Antibody variants against an ArsR family regulator

The starting design was an antibody Fv that sat across helices and neighbouring loops and strands of its target, a DNA-binding transcriptional regulator of the ArsR family from the Terrabacteria group. All structures and binding effects described here were computed, and none was measured.

Target sequence: MHRHPLSFPPNPADLAHVSGLFQALADPTRLTLLLALQDGEHAVGELTGLLDQPQSTVSRHLGVLRHAGLVIPRRNGPRVQYRLADSHLVGLLTQAFSHAQHHRLGLPGHSAHNQNADTANTGEAS

Starting design: VH: QVQLVQSGAEVKKPGASVKVSCKASGYTNIFYFMHWVRQAPGQGLEWMGYIFHGAGITKYNEKFRGKATMTSDTSASTAYMELSSLRSDDTAVYYCARIRGRGFIFAYWGQGTTVTVSS VL: DIVMTQSPSTLSASVGDRVTITCKASQDIGDSLAWYQQKPGKAPKLLISDATTLESGVPSRFSGSGSGTEFTLTISSLQPDDFATYFCQQAYDEPLTFGQGTKLEIK

Predicted structure:
Amino acid sequence: MHRHPLSFPPNPADLAHVSGLFQALADPTRLTLLLALQDGEHAVGELTGLLDQPQSTVSRHLGVLRHAGLVIPRRNGPRVQYRLADSHLVGLLTQAFSHAQHHRLGLPGHSAHNQNADTANTGEAS
Amino acid sequence: QVQLVQSGAEVKKPGASVKVSCKASGYTNIFYFMHWVRQAPGQGLEWMGYIFHGAGITKYNEKFRGKATMTSDTSASTAYMELSSLRSDDTAVYYCARIRGRGFIFAYWGQGTTVTVSS
Amino acid sequence: DIVMTQSPSTLSASVGDRVTITCKASQDIGDSLAWYQQKPGKAPKLLISDATTLESGVPSRFSGSGSGTEFTLTISSLQPDDFATYFCQQAYDEPLTFGQGTKLEIK
């Protein structure tokens, strides 16, 4: 993949698009739906089964994601399935959740010795 | 590219338990479905269920509810399946498998772990 | 549970033959069907996804067809490497289910 460097000031249309993207991502249910779709296309029933929420709620959130251009529906016989619209979204989600995990575990890109010292179960000094 | 490496063969007596591991490598996301599939000797394939790795959410084929327990260790990129109260008809090869593309179709398979239960 | 019925159970054929394996679903599953090849002592290998989509690296002599309730795997010109057992699998509804398998024996 070939990336273009960001110029300053950013293109106003790109700013609006990115802002809308993050607004659509700012919901725990929608983030979970996008995580489930990283491995592939899924029917609404599969996503409802994964999430402990009513199908009407899941469908509404998928509608928000569809409107934001983040998921694409496809009819497969009597079922409607959803997939991620853009493979770059996988990378974005991976980085965001990796960052959140490092924060929770005390791993802000530095050594794990702070975590080991505070939560050590081996008795080692570090 | 995605690789799935499972723990080695196990021989157990009836009533024991066994825990099979499946270590995943070759990808960057931390949330994904890991499925388990069994194959009894000379038999076809049976879907056992999945764990949504990273979140710990599981779904079992009803046939294996209470028999199989699926867990994961996110920091080690490893999924586990424990079989309890082993019987001779639990003798099988157990596979971990991952999807790619549409739905629950398995593009990536572990090499399989043979579990033999004999008195 | 969706029952997947394969036919035949065993198929004997010669190198160069065109062979066909059929899989029937007990209900309409759209295109939510996969075909796998399994050689002795090995894990299954995905050949066809979504009833007709050939997986990368799979020889073009393999093809899938069908939708709804009846599906076919075809090998247009059988090669010695094609000796294996073949399974269909529906991915339409849980529990996921497989056909009983077709053992392809090369004469």

The prefixes H: and L: mark the antibody's heavy and light chains, each numbered sequentially, and unprefixed residues belong to the target.

The first two heavy-chain loops covered a hydrophobic patch: H:F31, H:F33, H:F52 and H:I57 together met L35, A36 and L50, while H:I30 and H:F31 reached F97. The third loop formed backbone hydrogen bonds and salt bridges with D39 and E41. The light chain met the stretch from R74 to R79. This design was the first incumbent, the best so far, from which each variant was made and against which it was judged.

Variant 1. The mutation F to L at position H:52 ranked lower than the incumbent. In the second heavy-chain loop, the phenylalanine had rested against L35, A36 and L50. With leucine the antibody could not be placed reliably, so its new contacts were unknown. A smaller, branched side chain may have covered this patch less well than a flat ring.

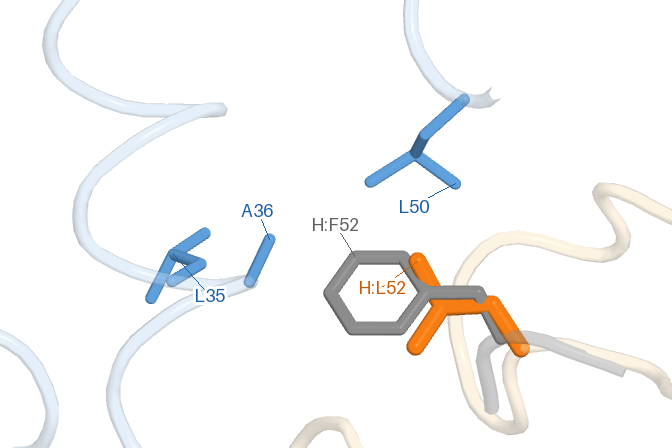
F to L at position H:52, with the old side chain in gray, the new one in orange, and target residues L35, A36 and L50 in blue. Only one of the repeated predictions is pictured each time, with dashes for its possible hydrogen bonds; a bond that most other predictions lack is treated as absent in the text.

Variant 2. Combining N to S at position H:29 with F to L at position H:52 was expected to hurt. H:N29, in the first heavy-chain loop, had only grazed Q38, D39 and T94, and the variant gave no dependable model of the complex. The serine evidently did not rescue the leucine, though its own effect was not isolated.

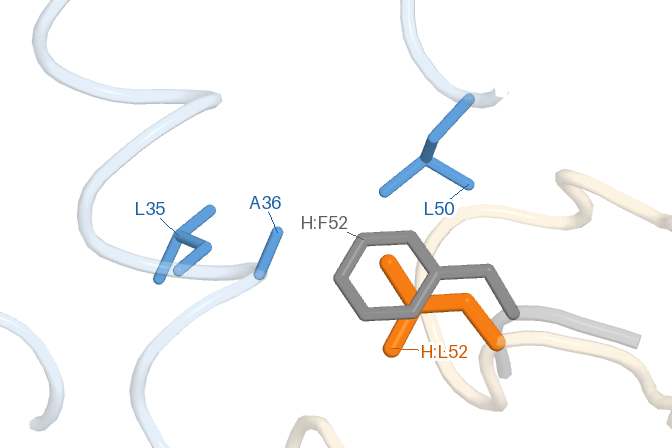
F to L at position H:52, beside target residues L35, A36 and L50.

Variant 3. Changing F to S at position H:33 was predicted to be harmless, and the incumbent stayed. The ring had lain against A36 and L50. Serine gave up that packing, kept the backbone hydrogen bond to D39 and added another hydrogen bond to it. Nearby, H:F31 lost F97, H:F52 lost L35, and H:I57 shifted from L50 to L51. The polar gain may have offset the lost packing.

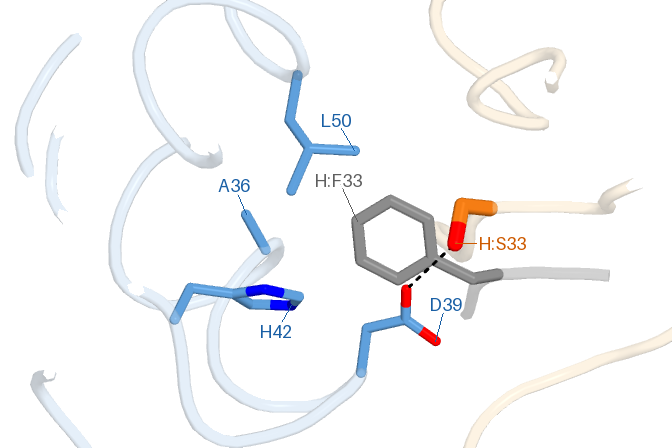
F to S at position H:33, with target residues A36, D39, H42 and L50.

Variant 4. With I to Y at position H:30, the design ranked about level, and the mutation was not kept. Isoleucine had leaned on F97, whereas tyrosine lay against T94 and S98. This looked like an even trade of one surface for another.

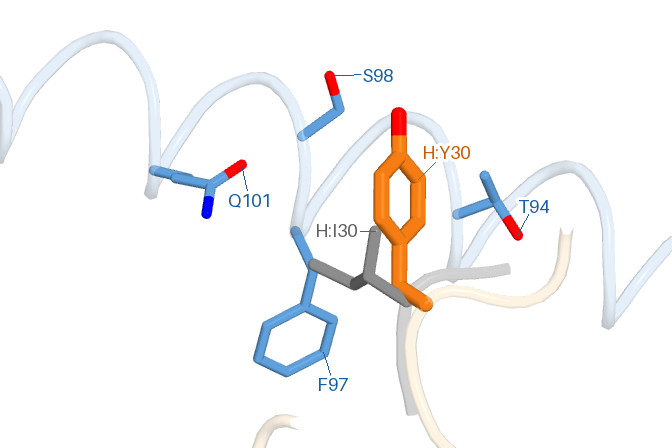
I to Y at position H:30, near target residues T94, F97, S98 and Q101.

Variant 5. The pair F to H at position H:52 and G to R at position H:101 ranked lower. The phenylalanine had covered the hydrophobic patch, and the glycine, in the third heavy-chain loop, had bonded to the backbones of D39 and E41. No trustworthy arrangement emerged. A more polar ring on the patch or a long side chain in that loop could have been responsible.

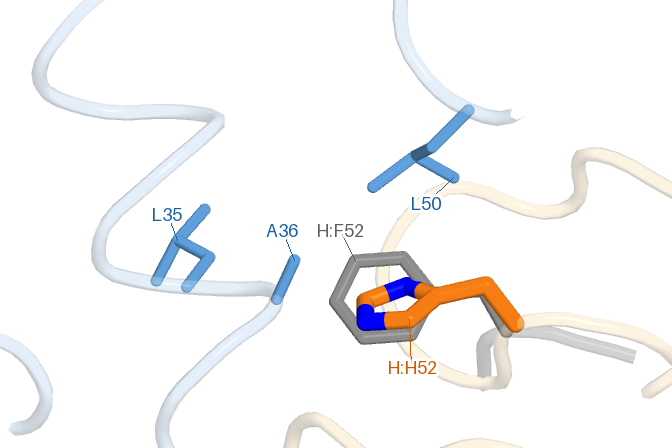
F to H at position H:52, facing target residues L35, A36 and L50.

Variant 6. Together, F to E at position H:52 and F to N at position H:104 were predicted to be very harmful. They removed the ring on L35, A36 and L50 and the third-loop ring on H42, leaving the antibody's placement uncertain. Burying a charge among leucines is usually costly, but the damage could not be assigned to either mutation alone.

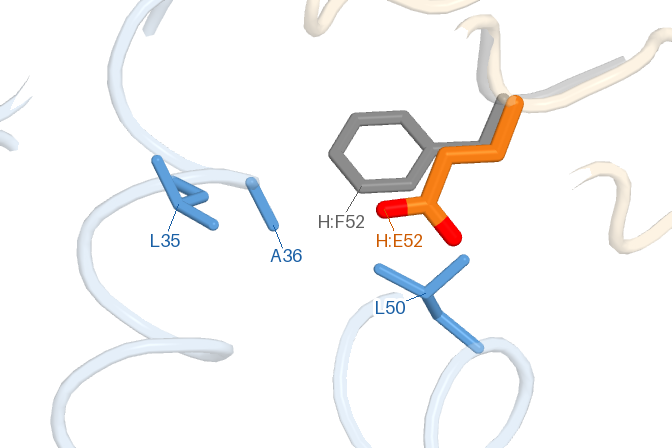
F to E at position H:52, with the variant laid onto the earlier design's pose beside target residues L35, A36 and L50.

Variant 7. Making F to Y at position H:52 along with G to D at position H:101 left the ranking about unchanged, so the starting design remained the incumbent. Tyrosine kept the packing on L50 and hydrogen-bonded to the backbones of L35 and A36. Aspartate lost the glycine's backbone bonds and merely brushed D39, G40 and E41. The H:R98 salt bridge to D39 and the H:F33 contact with A36 also went, as did a close approach of like charges between H:R102 and R74. Gains and losses may have cancelled.

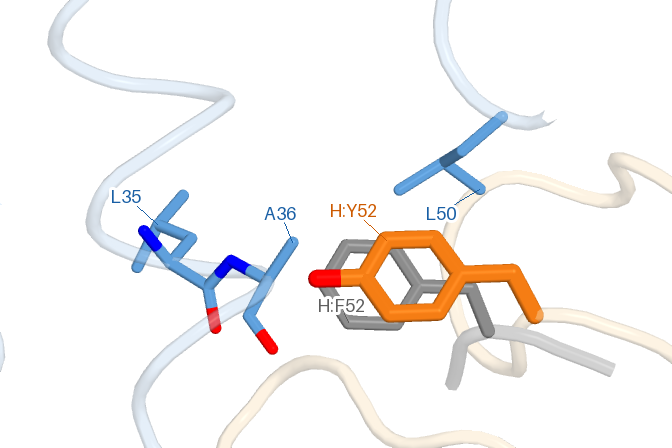
F to Y at position H:52, alongside target residues L35, A36 and L50.

Variant 8. Two light-chain mutations, G to Y at position L:30 and A to Y at position L:91, ranked higher, and both entered the incumbent. In the first light-chain loop, glycine had scarcely reached N76, while the new tyrosine rested on P78. In the third, alanine had grazed E46 and R79, and its replacement only grazed E46. H:F33 also gained packing on D39. Aromatic rings pack well on proline, which offered a plausible explanation, but neither tyrosine was tested alone.

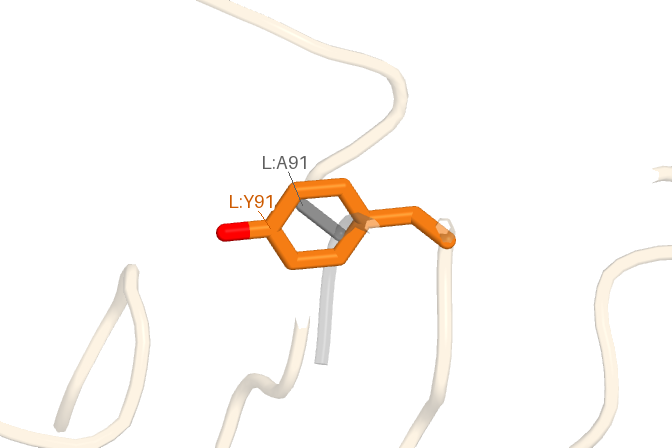
A to Y at position L:91, with no target residue close enough to be drawn.

Variant 9. The combination of Y to K at position H:32 and G to L at position H:103 ranked far lower. The tyrosine had pressed against D39, and the glycine had shared a backbone hydrogen bond with E41. The new complex was too uncertain to interpret. Leucine may have crowded the close approach that glycine allowed, although losing the tyrosine could also have mattered.

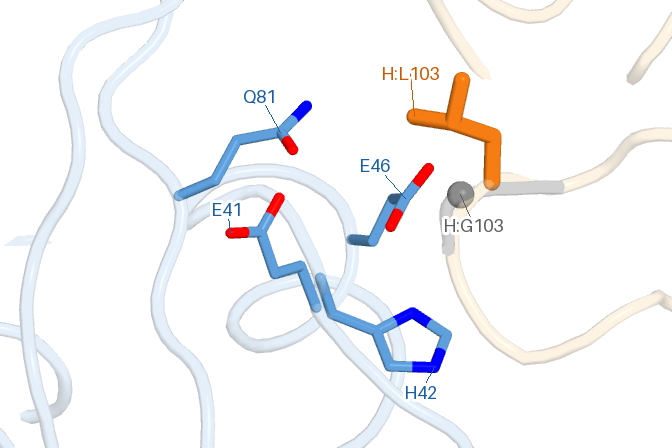
G to L at position H:103, among target residues E41, H42, E46 and Q81.

Variant 10. Shortening I to V at position H:57 was expected to hurt. Valine still reached L50 from the second heavy-chain loop, while H:N29 gained contact with Q38 and H:F33 lost its packing on D39. The contacts gave no clear explanation, though the missing methyl group may have loosened the fit.

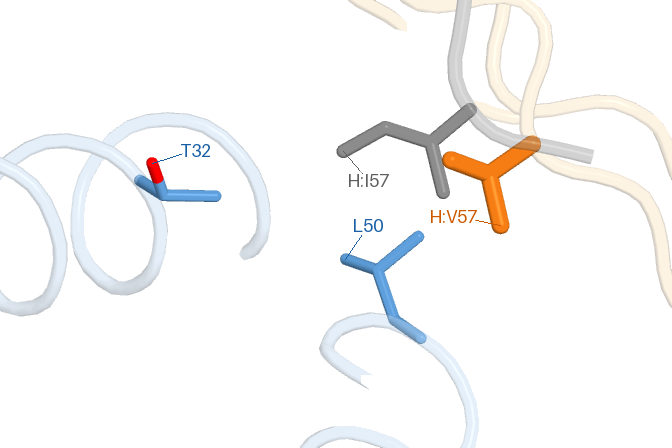
I to V at position H:57, near target residues T32 and L50.

Variant 11. On its own, F to Y at position H:52 was predicted to be very harmful. Phenylalanine's packing on L35, A36 and L50 gave way to an unresolved placement. Tyrosine had been tolerated in variant 7, with H:D101 and the original light chain, so room for its hydroxyl may have depended on the rest of the interface.

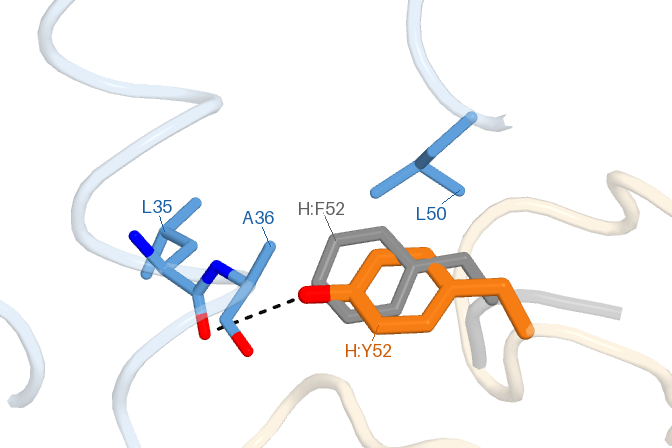
F to Y at position H:52, with target residues L35, A36 and L50.

Variant 12. The mutation F to H at position H:33 ranked far below the incumbent. By then this phenylalanine touched A36, D39, H42 and L50, and histidine yielded no reliable complex. Since serine had been harmless in the starting design, loss of the phenyl ring was an incomplete explanation. Histidine may have matched neither phenylalanine's packing nor serine's hydrogen bond, or the position may have become less tolerant.

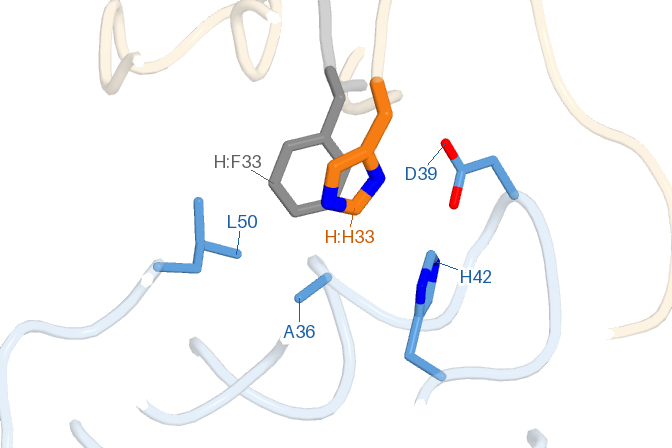
F to H at position H:33, beside target residues A36, D39, H42 and L50.

Variant 13. Changing G to T at position H:101 was predicted to be helpful, and it was carried forward. Threonine kept the backbone hydrogen bond to E41 and added no contact, while H:F31 lost its packing on F97. The contacts therefore did not explain the gain. One possibility was that threonine, being less flexible than glycine, steadied the loop.

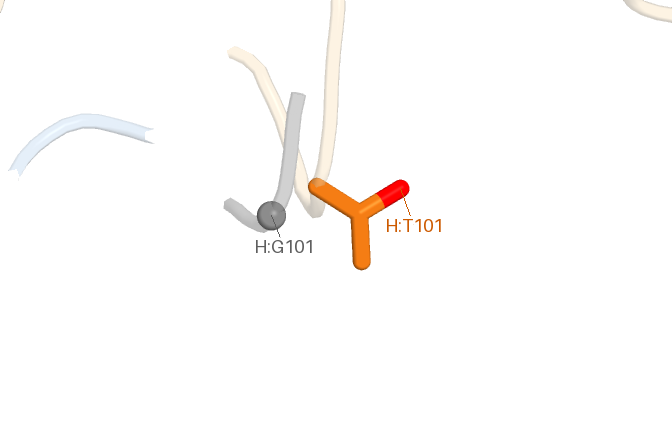
G to T at position H:101, with no target residue near enough to be drawn.

Variant 14. With F to V at position H:104, the design ranked far lower. The phenylalanine had lain against H42 and E46 and made a backbone hydrogen bond to E46. With valine, no convincing fit was found. Its short side chain probably could not span the surface that the ring had covered, a reading also consistent with the asparagine in variant 6.

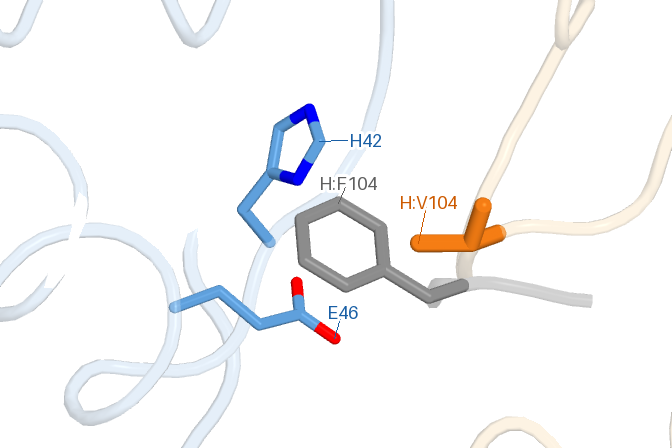
F to V at position H:104, next to target residues H42 and E46.

Variant 15. Enlarging A to L at position H:55 was expected to help, and this variant became the incumbent. Alanine, in the second heavy-chain loop, had made no lasting contact with the target. Leucine reached L35, and H:F31 gained packing on Q38. The longer side chain appeared to extend the cover over the hydrophobic patch.

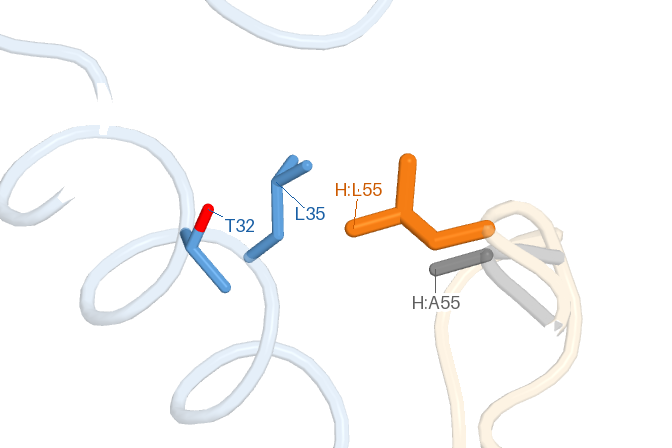
A to L at position H:55, with target residues T32 and L35.

Variant 16. Pairing F to L at position H:52 with D to G at position L:31 ranked far lower, and neither was kept. Leucine held on to A36 and L50 but lost L35. In the first light-chain loop, glycine gave up the aspartate's hydrogen bond to N76 and made no steady contact in its place. Losses at two separate parts of the interface may have added up.

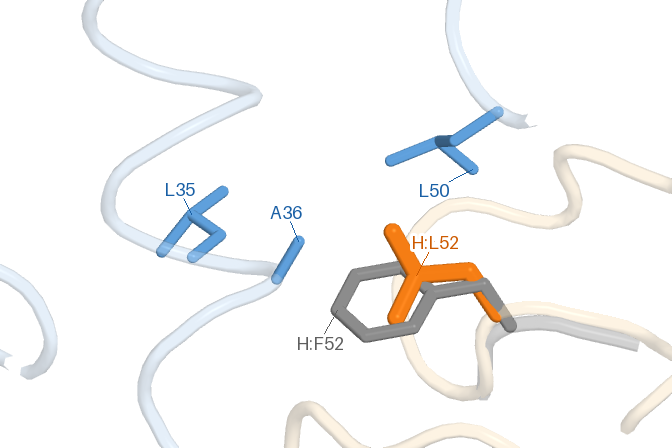
F to L at position H:52, facing target residues L35, A36 and L50.

The best design overall was variant 15. It carried G to Y at position L:30, A to Y at position L:91, G to T at position H:101 and A to L at position H:55. It ranked far higher than the start, and its interface was predicted with confidence.

Final design: VH: QVQLVQSGAEVKKPGASVKVSCKASGYTNIFYFMHWVRQAPGQGLEWMGYIFHGLGITKYNEKFRGKATMTSDTSASTAYMELSSLRSDDTAVYYCARIRTRGFIFAYWGQGTTVTVSS VL: DIVMTQSPSTLSASVGDRVTITCKASQDIYDSLAWYQQKPGKAPKLLISDATTLESGVPSRFSGSGSGTEFTLTISSLQPDDFATYFCQQYYDEPLTFGQGTKLEIK

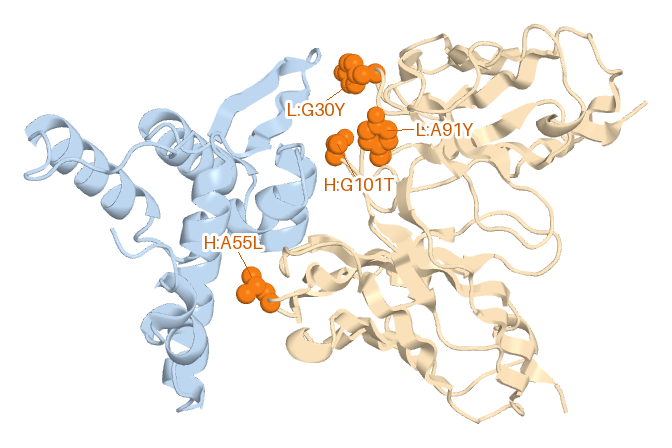
The whole final complex, with the target in pale blue, the binder in pale orange and the side chains that differ from the start as orange spheres.

The predictions favored broad hydrophobic cover over L35, A36 and L50, with phenylalanine at H:52, leucine at H:55 and isoleucine at H:57. H:F33 linked that patch to D39 and H42, although serine was tolerated there in the starting design. Along E41, they favored backbone hydrogen bonds from threonine at H:101 and glycine at H:103, followed by phenylalanine at H:104 against H42 and E46. In the light chain, they favored the tyrosines at L:30 and L:91 as a pair, with L:Y30 on P78 and L:D31 keeping its hydrogen bond to N76.

They argued against smaller side chains at H:52, H:57 and H:104, and against histidine at H:33. Tyrosine at H:52 was risky, and histidine or glutamate there, like leucine at H:103, fared poorly in the pairs tested. Overall, the modelled target preferred full nonpolar packing on its helices and close backbone pairing along the loop between them.